Substitutions in a minibinder against HypA

Target, hydrogenase maturation factor HypA from Vibrio sp. vnigr-6D03: MHEMSICESIVQTLDQQAQQQSFSRVKTVCLEIGQLASVEIDALTFCFDVVANDTIAHGAELVIERVAGSAWCEPCQRTVALEARYSPCQYCGSFGLLLTGGDEMRIKEVEVN

Starting binder, 63 residues: NRRIPVNASAEPNFTREQWERIVAKRIRIVENARGSKDPKKYELALGMLLGEFADFLKREAAQ

Here is the predicted structure of the unmutated complex.
């Protein structure tokens, strides 16, 4: 799956940030991962340990903040909570809602020494 | 300790050259897992390598 590619992307971004912000070692990596993102957290965490070996992020703690799913329901004219990407609106039963949150895959911040 | 905001996407966006280096590194990871006494680690590493290769081929075909 793409969890390993996500971890490679994270390390690449951290290398770029290290040059710009003058750090050489990462203690913590904080991610925002939406509840509706197609990512297995346990697999991501395992992949990160493997991919980060021999990098500035070797041994770094991966901290994951989950972001709740939300979508715009056009018939209801409101934003509704969404537990699964293709679920119907809990109020009117409409499908095809417009996702407004919960699909995030972002590096929020890092802690360095 | 210092906290540095990054606020960047973690979505992969690799060039062909970057992807080639990633695949080479992943092959080494599989080789190391093969040497362990835990055959599940080998199966997992191999599965990750093959899945990522398939994703790469899909992206190349879309160009």
């Amino acid at each position: 799956m793409h969890e390993m590619s996500i971890c490679e992307s994270i390390v690449q971004t951290l290398d770029q940030q290290a040059q710009q912000q003058s750090f050489s070692r990462v203690k913590t990596v904080c991610l925002e991962i939406g509840q509706l993102a197609s990512v297995e957290i346990d697999a991501l965490t395992f992949c990160f340990d493997v991919v980060a070996n021999d990098t500035i992020a070797h041994g770094a703690e991966l901290v994951i903040e989950r972001v709740a799913g939300s979508a715009w329901c056009e018939p209801c004219q409101r934003t509704v909570a969404l537990e699964a990407r293709y679920s119907p609106c809990q109020y009117c039963g409409s499908f095809g809602l417009l996702l407004t949150g919960g699909d995030e895959m972002r590096i929020k911040e890092v802690e360095v020494n | 300790n210092r906290r540095i905001p990054v606020n960047a996407s973690a979505e992969p966006n690799f060039t062909r050259e970057q992807w080639e280096r990633i695949v080479a590194k992943r092959i080494r990871i599989v080789e190391n897992a093969r040497g362990s006494k835990d055959p599940k680690k080998y199966e997992l590493a191999l599965g990750m390598l093959l899945g990522e290769f398939a994703d790469f081929l899909k992206r190349e075909a879309a160009q």

The site has two parts. The binder's N-terminal segment pairs with the target strand running from Met105 to Val112. The following loop and two helices cover a helical surface that includes target Met4, Ser5, Glu8, Phe46 and Val50. All structures and binding outcomes here are computed, and none is measured. Each variant is built on and compared with the running best, initially the starting binder.

The first variant is p.Ser9Tyr. Binder Ser9, in the second short strand, only grazes target Ser9, Thr13, Met105 and Arg106. The substitution is predicted to impair binding. No reliable bound arrangement emerges, so there are no new contacts to read, though a ring may be too bulky beside the paired strands.

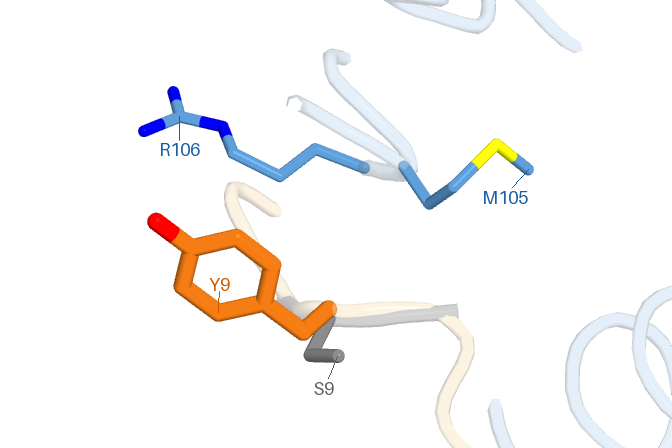
Binder p.Ser9Tyr near target Met105 and Arg106, with the old side chain gray, the new one orange and target residues blue. In every panel, a dashed line is a polar contact in that particular model; the text goes by what most predictions agree on, which may be fewer bonds.

In p.Pro5Leu, the residue replaced is a first-strand proline in light contact with target Gln17, Lys108 and Glu109. Predicted binding is unchanged. Leucine just brushes the latter two, and binder Arg3 loses its salt bridge to target Glu111. These charged neighbors probably offer a hydrophobic side chain little.

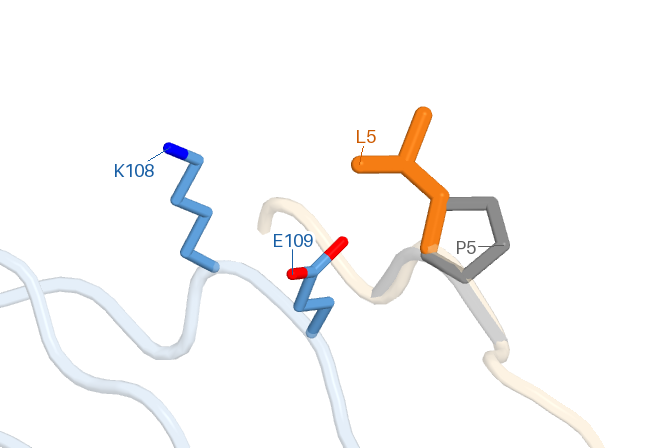
Binder p.Pro5Leu with target Lys108 and Glu109.

Next, p.Pro5Met puts a long, flexible side chain in place of the same proline. It is predicted to be tolerated. Methionine packs against target Glu109 and the bridge from binder Arg3 to target Glu111 again goes, with no evident net effect.

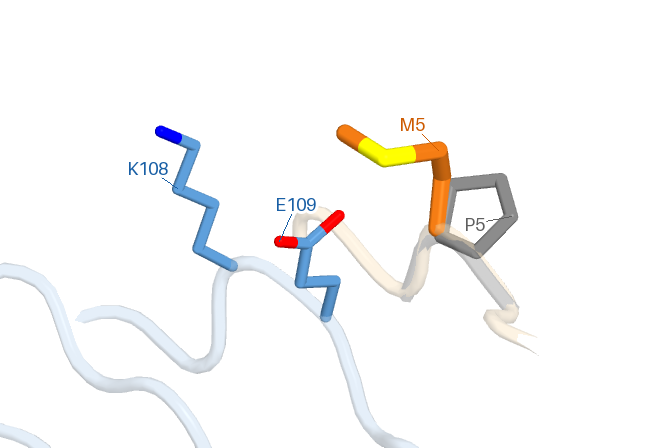
Binder p.Pro5Met with target Lys108 and Glu109.

With p.Pro5Ile, that lightly engaged proline becomes a beta-branched residue of the kind common in strands. The calculation finds no real difference. Isoleucine scarcely reaches target Lys108 and Glu109, and the same bridge is lost. The position appears indifferent among these nonpolar residues, and Pro5 stays.

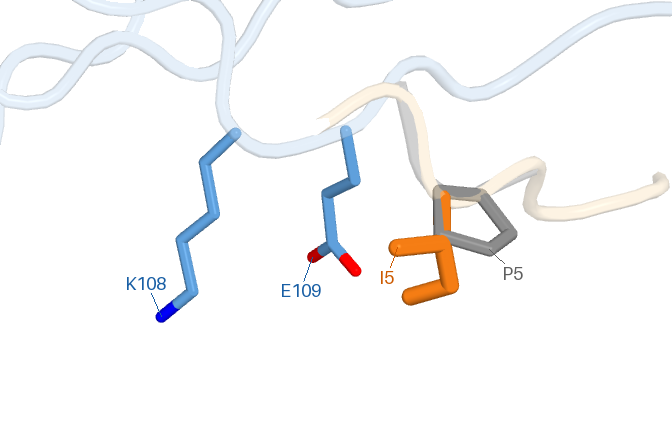
Binder p.Pro5Ile with target Lys108 and Glu109.

The substitution p.Arg26His falls in the first helix, where binder Arg26 lies against target Met4 and hydrogen bonds to target Ser5. It is predicted to be advantageous and becomes the running best. Histidine keeps the Met4 contact but gives up the hydrogen bond. Binder Lys25 gains a salt bridge to target Glu8 and packing on Met4, and binder Pro12 meets target His2, while binder Arg3 loses target Glu111. The compact ring may let neighboring residues settle closer to the target helix.

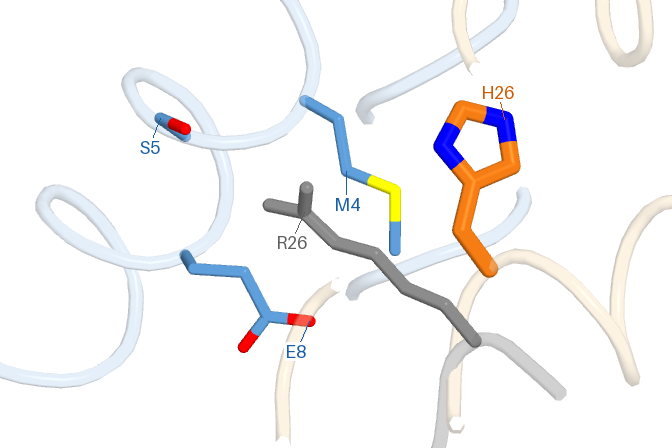
Binder p.Arg26His with target Met4, Ser5 and Glu8.

The variant p.Asn7Gly removes a second-strand side chain. Binder Asn7 pairs backbone to backbone with target Ile107 and Lys108 and has a further backbone hydrogen bond involving target Arg106. Predicted binding holds level. Glycine loses the Arg106 bond but keeps the pairing, which suggests that the main chain does the important work here. Asn7 is retained.

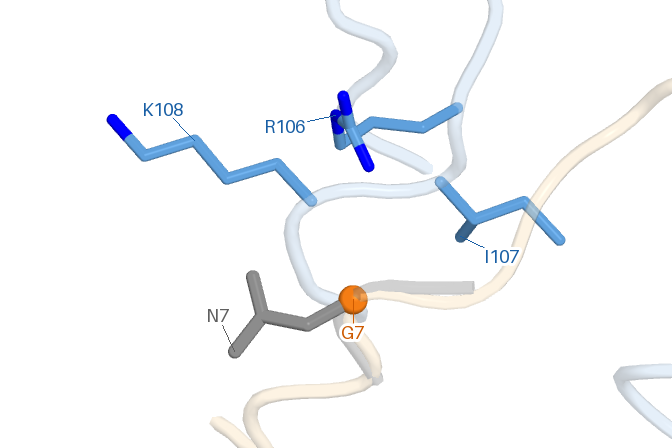
Binder p.Asn7Gly with target Arg106, Ile107 and Lys108.

Three substitutions come together in p.Phe14Leu + p.Ile22Gly + p.Glu52Phe. In the loop, binder Phe14 rests on target Ser5, Glu8 and Ser9, while binder Ile22 in the first helix covers target Met4 and Glu8. Binder Glu52, in the second helix, touches target His2 and Met4 and hydrogen bonds to the backbone of Met4 and Ser5 and to the Ser5 side chain. The combination is disfavored by the calculation and dropped. Leu14 lies on target Ser9 and Gln12, Gly22 hardly meets the target, and Phe52 packs on target Met4 and Glu8 without hydrogen bonds. Lost polar anchoring, lost packing and a helix weakened by glycine are all plausible causes.

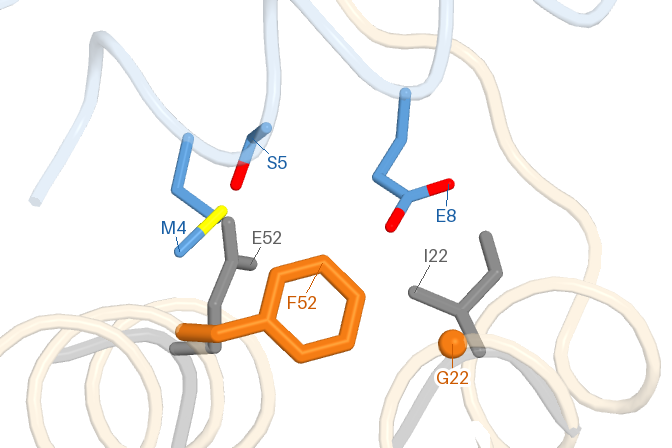
Binder p.Glu52Phe and p.Ile22Gly with target Met4, Ser5 and Glu8, the old binder laid onto the new pose.

The second helix carries all of p.Leu44Ile + p.Met48Gln + p.Glu52Lys. Binder Leu44 contacts target Phe46, binder Met48 contacts target Ala43, Phe46 and Cys47, and binder Glu52 holds the start of the target's first helix. This variant is predicted to be damaging. It yields no trustworthy model of the complex. Glutamine brings polarity to a hydrophobic patch, and lysine cannot accept hydrogen bonds from backbone amides, but neither effect is isolated.

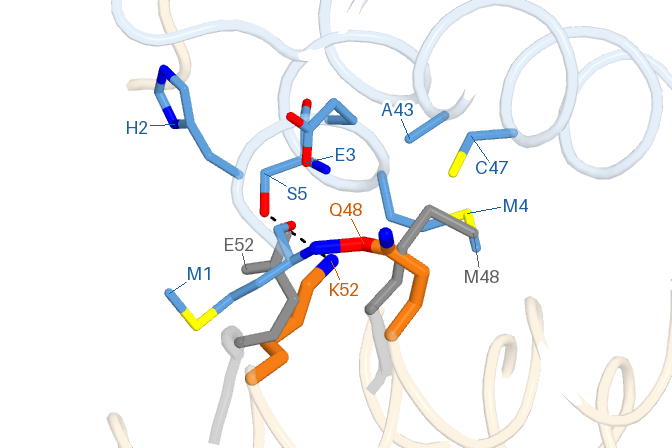
Binder p.Glu52Lys and p.Met48Gln with target Met1 through Ser5, Ala43 and Cys47.

In p.Asn7Asp, the binder asparagine bonded to target Arg106, Ile107 and Lys108 becomes an acid. The variant comes out level in the prediction and is not kept. Aspartate preserves those bonds and adds a salt bridge to Arg106. Such a pair may gain little if it is exposed to water, consistent with the indifference to glycine.

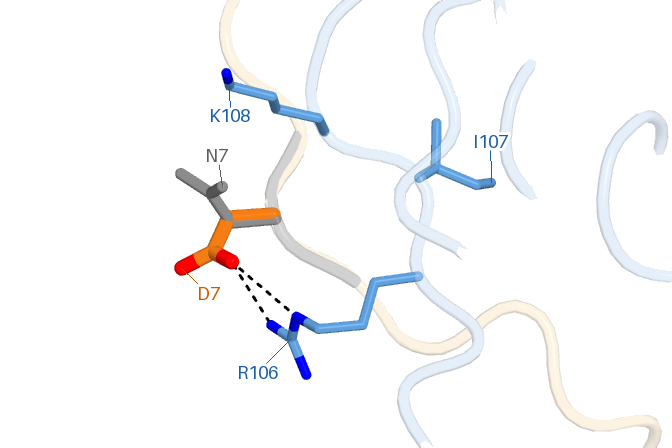
Binder p.Asn7Asp with target Arg106, Ile107 and Lys108.

The substitution p.Arg3Val replaces a first-strand arginine that forms a salt bridge with target Glu109. It is predicted to be tolerated, though without a gain to carry forward. Valine packs against target Glu109 and Glu111. Either the bridge matters little, or packing and valine's preference for strands make up for it.

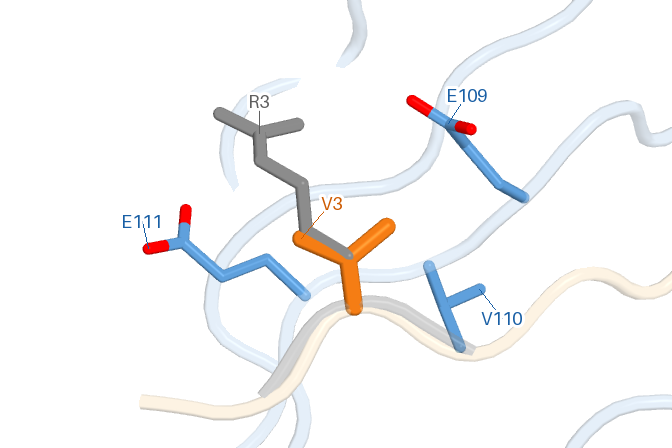
Binder p.Arg3Val with target Glu109, Val110 and Glu111.

With p.Trp19Tyr, the change is to a first-helix tryptophan at the edge of contact with target Ser5. Predicted binding is improved, and this is the new running best. Tyrosine also only grazes Ser5. Elsewhere, binder Asp55 gains contact with target Met1, and binder Lys25 leaves target Met4. These small shifts do not explain the result.

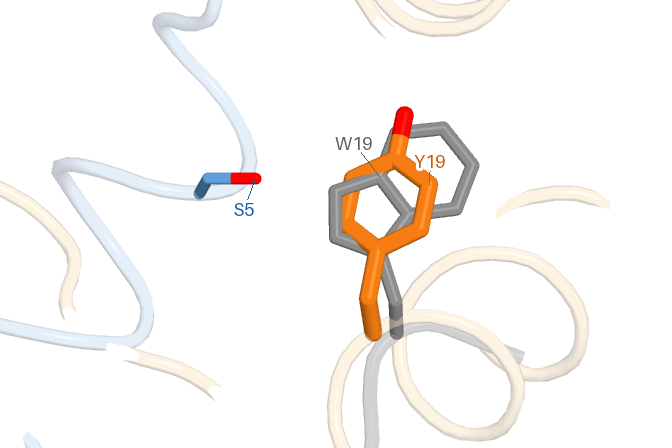
Binder p.Trp19Tyr with target Ser5.

On this background p.Asn7Gly is tried again, with binder Asn7 still bonded to target Arg106, Ile107 and Lys108. The calculation neither favors nor disfavors it, so Asn7 remains. Strand pairing survives, while target Arg106 loses both that hydrogen bond and its packing with binder Ala10. The side chain again looks dispensable.

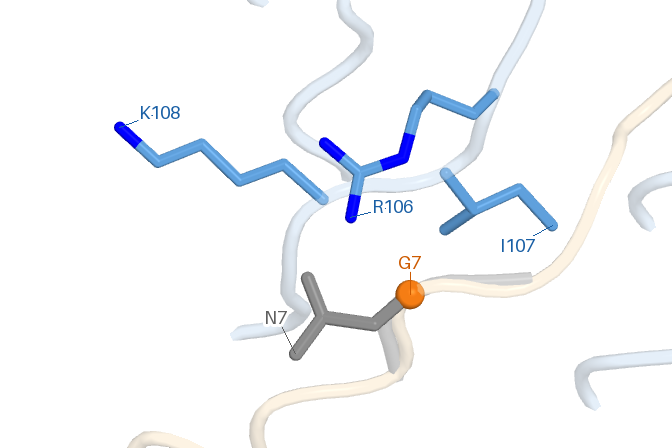
Binder p.Asn7Gly, on the Tyr19 background, with target Arg106, Ile107 and Lys108.

Next is p.Val6Ile + p.Pro39Arg + p.Tyr42Phe. Binder Val6, between the short strands, packs against target Gln17, Ile107, Glu109 and Val110 and shares a backbone hydrogen bond with Lys108. Binder Pro39 and Tyr42, in the second helix, have no persistent target contact. The variant comes out far ahead in the prediction, and all three substitutions enter the running best. Ile6 keeps valine's partners, Arg39 stays clear of the target, and Phe42 now packs on target Val50, which binder Ile29 leaves. Binder Tyr19 gains packing and a hydrogen bond with target Ser5, and binder Lys41 forms a salt bridge with target Asp49. Fuller packing at position 6 or a better seated second helix could be responsible, but no single substitution can be credited.

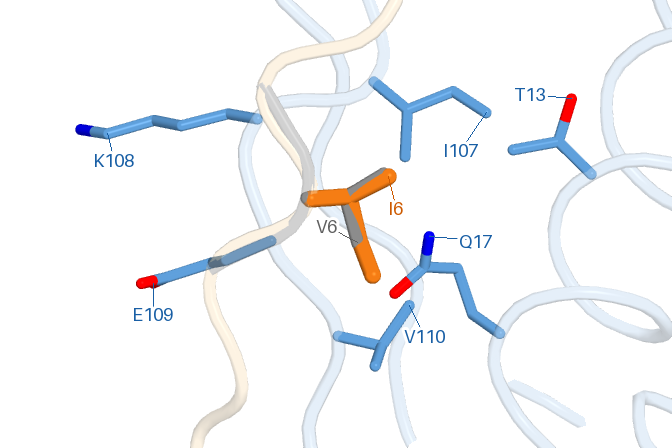
Binder p.Val6Ile with target Thr13, Gln17 and Ile107 through Val110.

The variant p.Ile6Asp + p.Ala10Phe + p.His26Val alters three interface residues. Binder Ile6 has the contacts just described. Binder Ala10, in the loop, packs on target Ile10, Met105 and Arg106, with backbone hydrogen bonds to Ser9 and Met105. Binder His26 touches target Met4 and now hydrogen bonds to Glu8. Predicted binding is sharply reduced. Asp6 retains packing only with target Ile107, and Val26 loses the Glu8 bond. Phe10 reaches further, to target Ile6, Leu31, Ile33 and Ile107, but binder Asn7 loses its strand pairing. A charge in a largely nonpolar niche, or a ring prying the strands apart, may outweigh the added contacts.

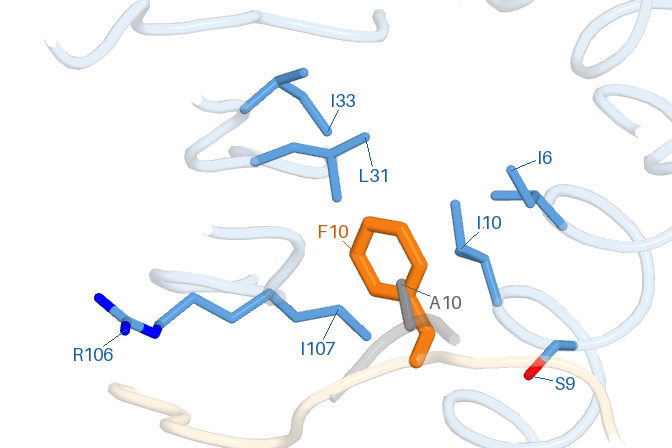
Binder p.Ala10Phe with target Ile6, Ser9, Ile10, Leu31, Ile33, Arg106 and Ile107.

The substitution p.Tyr19Phe removes only the hydroxyl from binder Tyr19, which packs against and hydrogen bonds to target Ser5. It is predicted to impair binding severely. Phenylalanine makes just glancing contact with Ser5. Binder Lys41 also loses target Asp49 and Val50, and binder Phe42 loses Val50. The hydroxyl therefore seems to help position the helices in this background, although tyrosine was favored over tryptophan before the bond appeared.

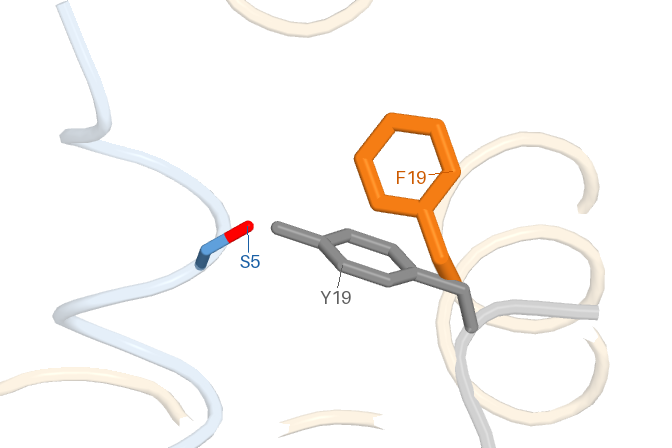
Binder p.Tyr19Phe with target Ser5.

In p.Arg3Lys + p.Ile22Asn + p.Glu52Tyr, binder Arg3 starts out bridged to target Glu109, and binder Ile22 rests on target Glu8. Binder Glu52 hydrogen bonds to the backbone of target Glu3, Met4 and Ser5 and to the Ser5 side chain, despite the like charge of Glu3 nearby. The calculation strongly disfavors the set. Lys3 loses the bridge, Asn22 still meets target Glu8, and Tyr52 packs on target Met4 and Ser5 without hydrogen bonds. Binder Tyr19 loses Ser5 as well. Since valine was tolerated at position 3, disruption around target Ser5 is the likelier cause, though positions 22 and 52 cannot be separated.

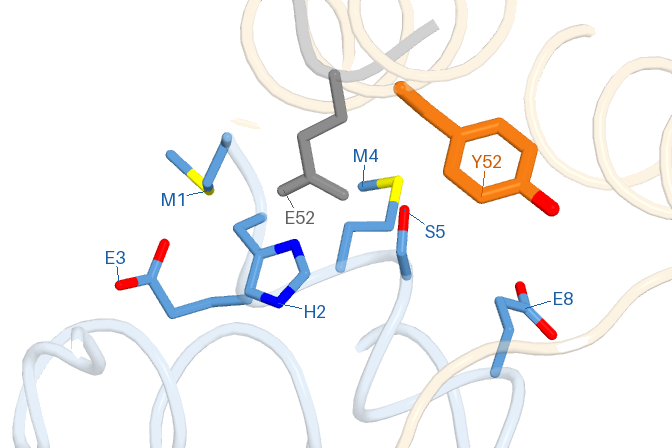
Binder p.Glu52Tyr with target Met1 through Ser5 and Glu8.

The variant p.Ala8Leu enlarges a second-strand residue whose contact is a backbone hydrogen bond with target Ile107. Predicted binding is about the same, and Ala8 stays. Leucine keeps that bond and adds packing on target Thr13 and Gln17. There appears to be room here, but little reward for covering these polar residues.

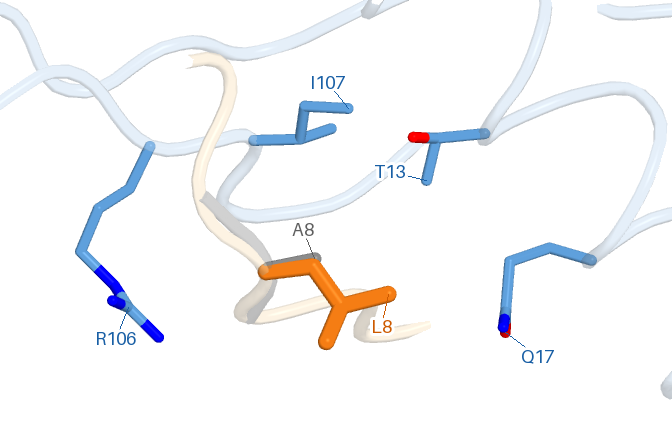
Binder p.Ala8Leu with target Thr13, Gln17, Arg106 and Ile107.

With p.Glu52Asp, the binder acid that touches target His2 and bonds to Glu3, Met4 and Ser5 is shortened by a methylene. The substitution is predicted to be tolerated, leaving the running best in place. Aspartate loses the bonds to Glu3 and Met4 and no longer sits close to Glu3's charge. It keeps the His2 contact and bonds to both backbone and side chain of Ser5, so a carboxylate anchored there may be enough.

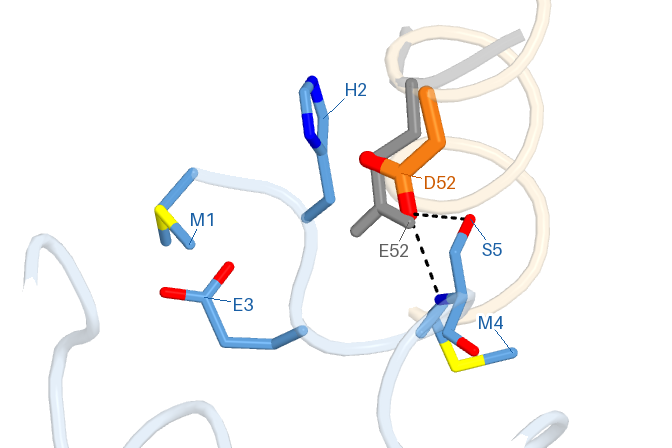
Binder p.Glu52Asp with target Met1 through Ser5.

The overall best carries p.Val6Ile + p.Trp19Tyr + p.Arg26His + p.Pro39Arg + p.Tyr42Phe. It comes out far ahead of the starting binder in the prediction, with a confidently modelled interface.

Final binder: NRRIPINASAEPNFTREQYERIVAKHIRIVENARGSKDRKKFELALGMLLGEFADFLKREAAQ

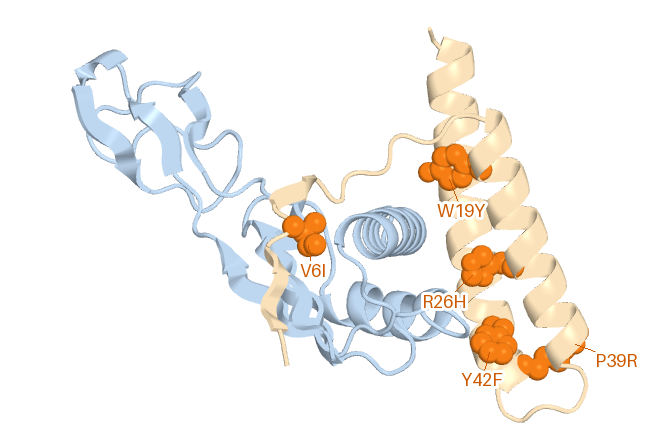
The whole final complex, with the target pale blue, the binder pale orange and side chains that differ from the start as orange spheres.

Along the target strand from Met105 to Val112, the predictions favor unbroken backbone pairing, with hydrophobic binder residues at positions 4 and 6 and small ones at 9 and 10. Binder positions 3, 5, 7 and 8 accept different side chains, and extra packing or a salt bridge there brings no predicted gain. Tyrosine at 9 is disfavored, as is the combination containing Asp6 and Phe10.

At the target's first helix, the predictions favor polar partners for Ser5: tyrosine at binder position 19 and glutamate or aspartate at 52. Histidine is preferred to arginine at 26, beside target Met4 and Glu8, with binder Phe14 and Ile22 supplying packing. Around target Phe46, Cys47 and Val50, the favored design presents nonpolar Phe42, Leu44, Ala45 and Met48, with binder Lys41 bridging to target Asp49. The clearest single change to avoid is loss of the Tyr19 hydroxyl. Aromatic or basic residues at 52, glycine or asparagine at 22 and glutamine at 48 are also suspect, though each is disfavored only in combination with other substitutions.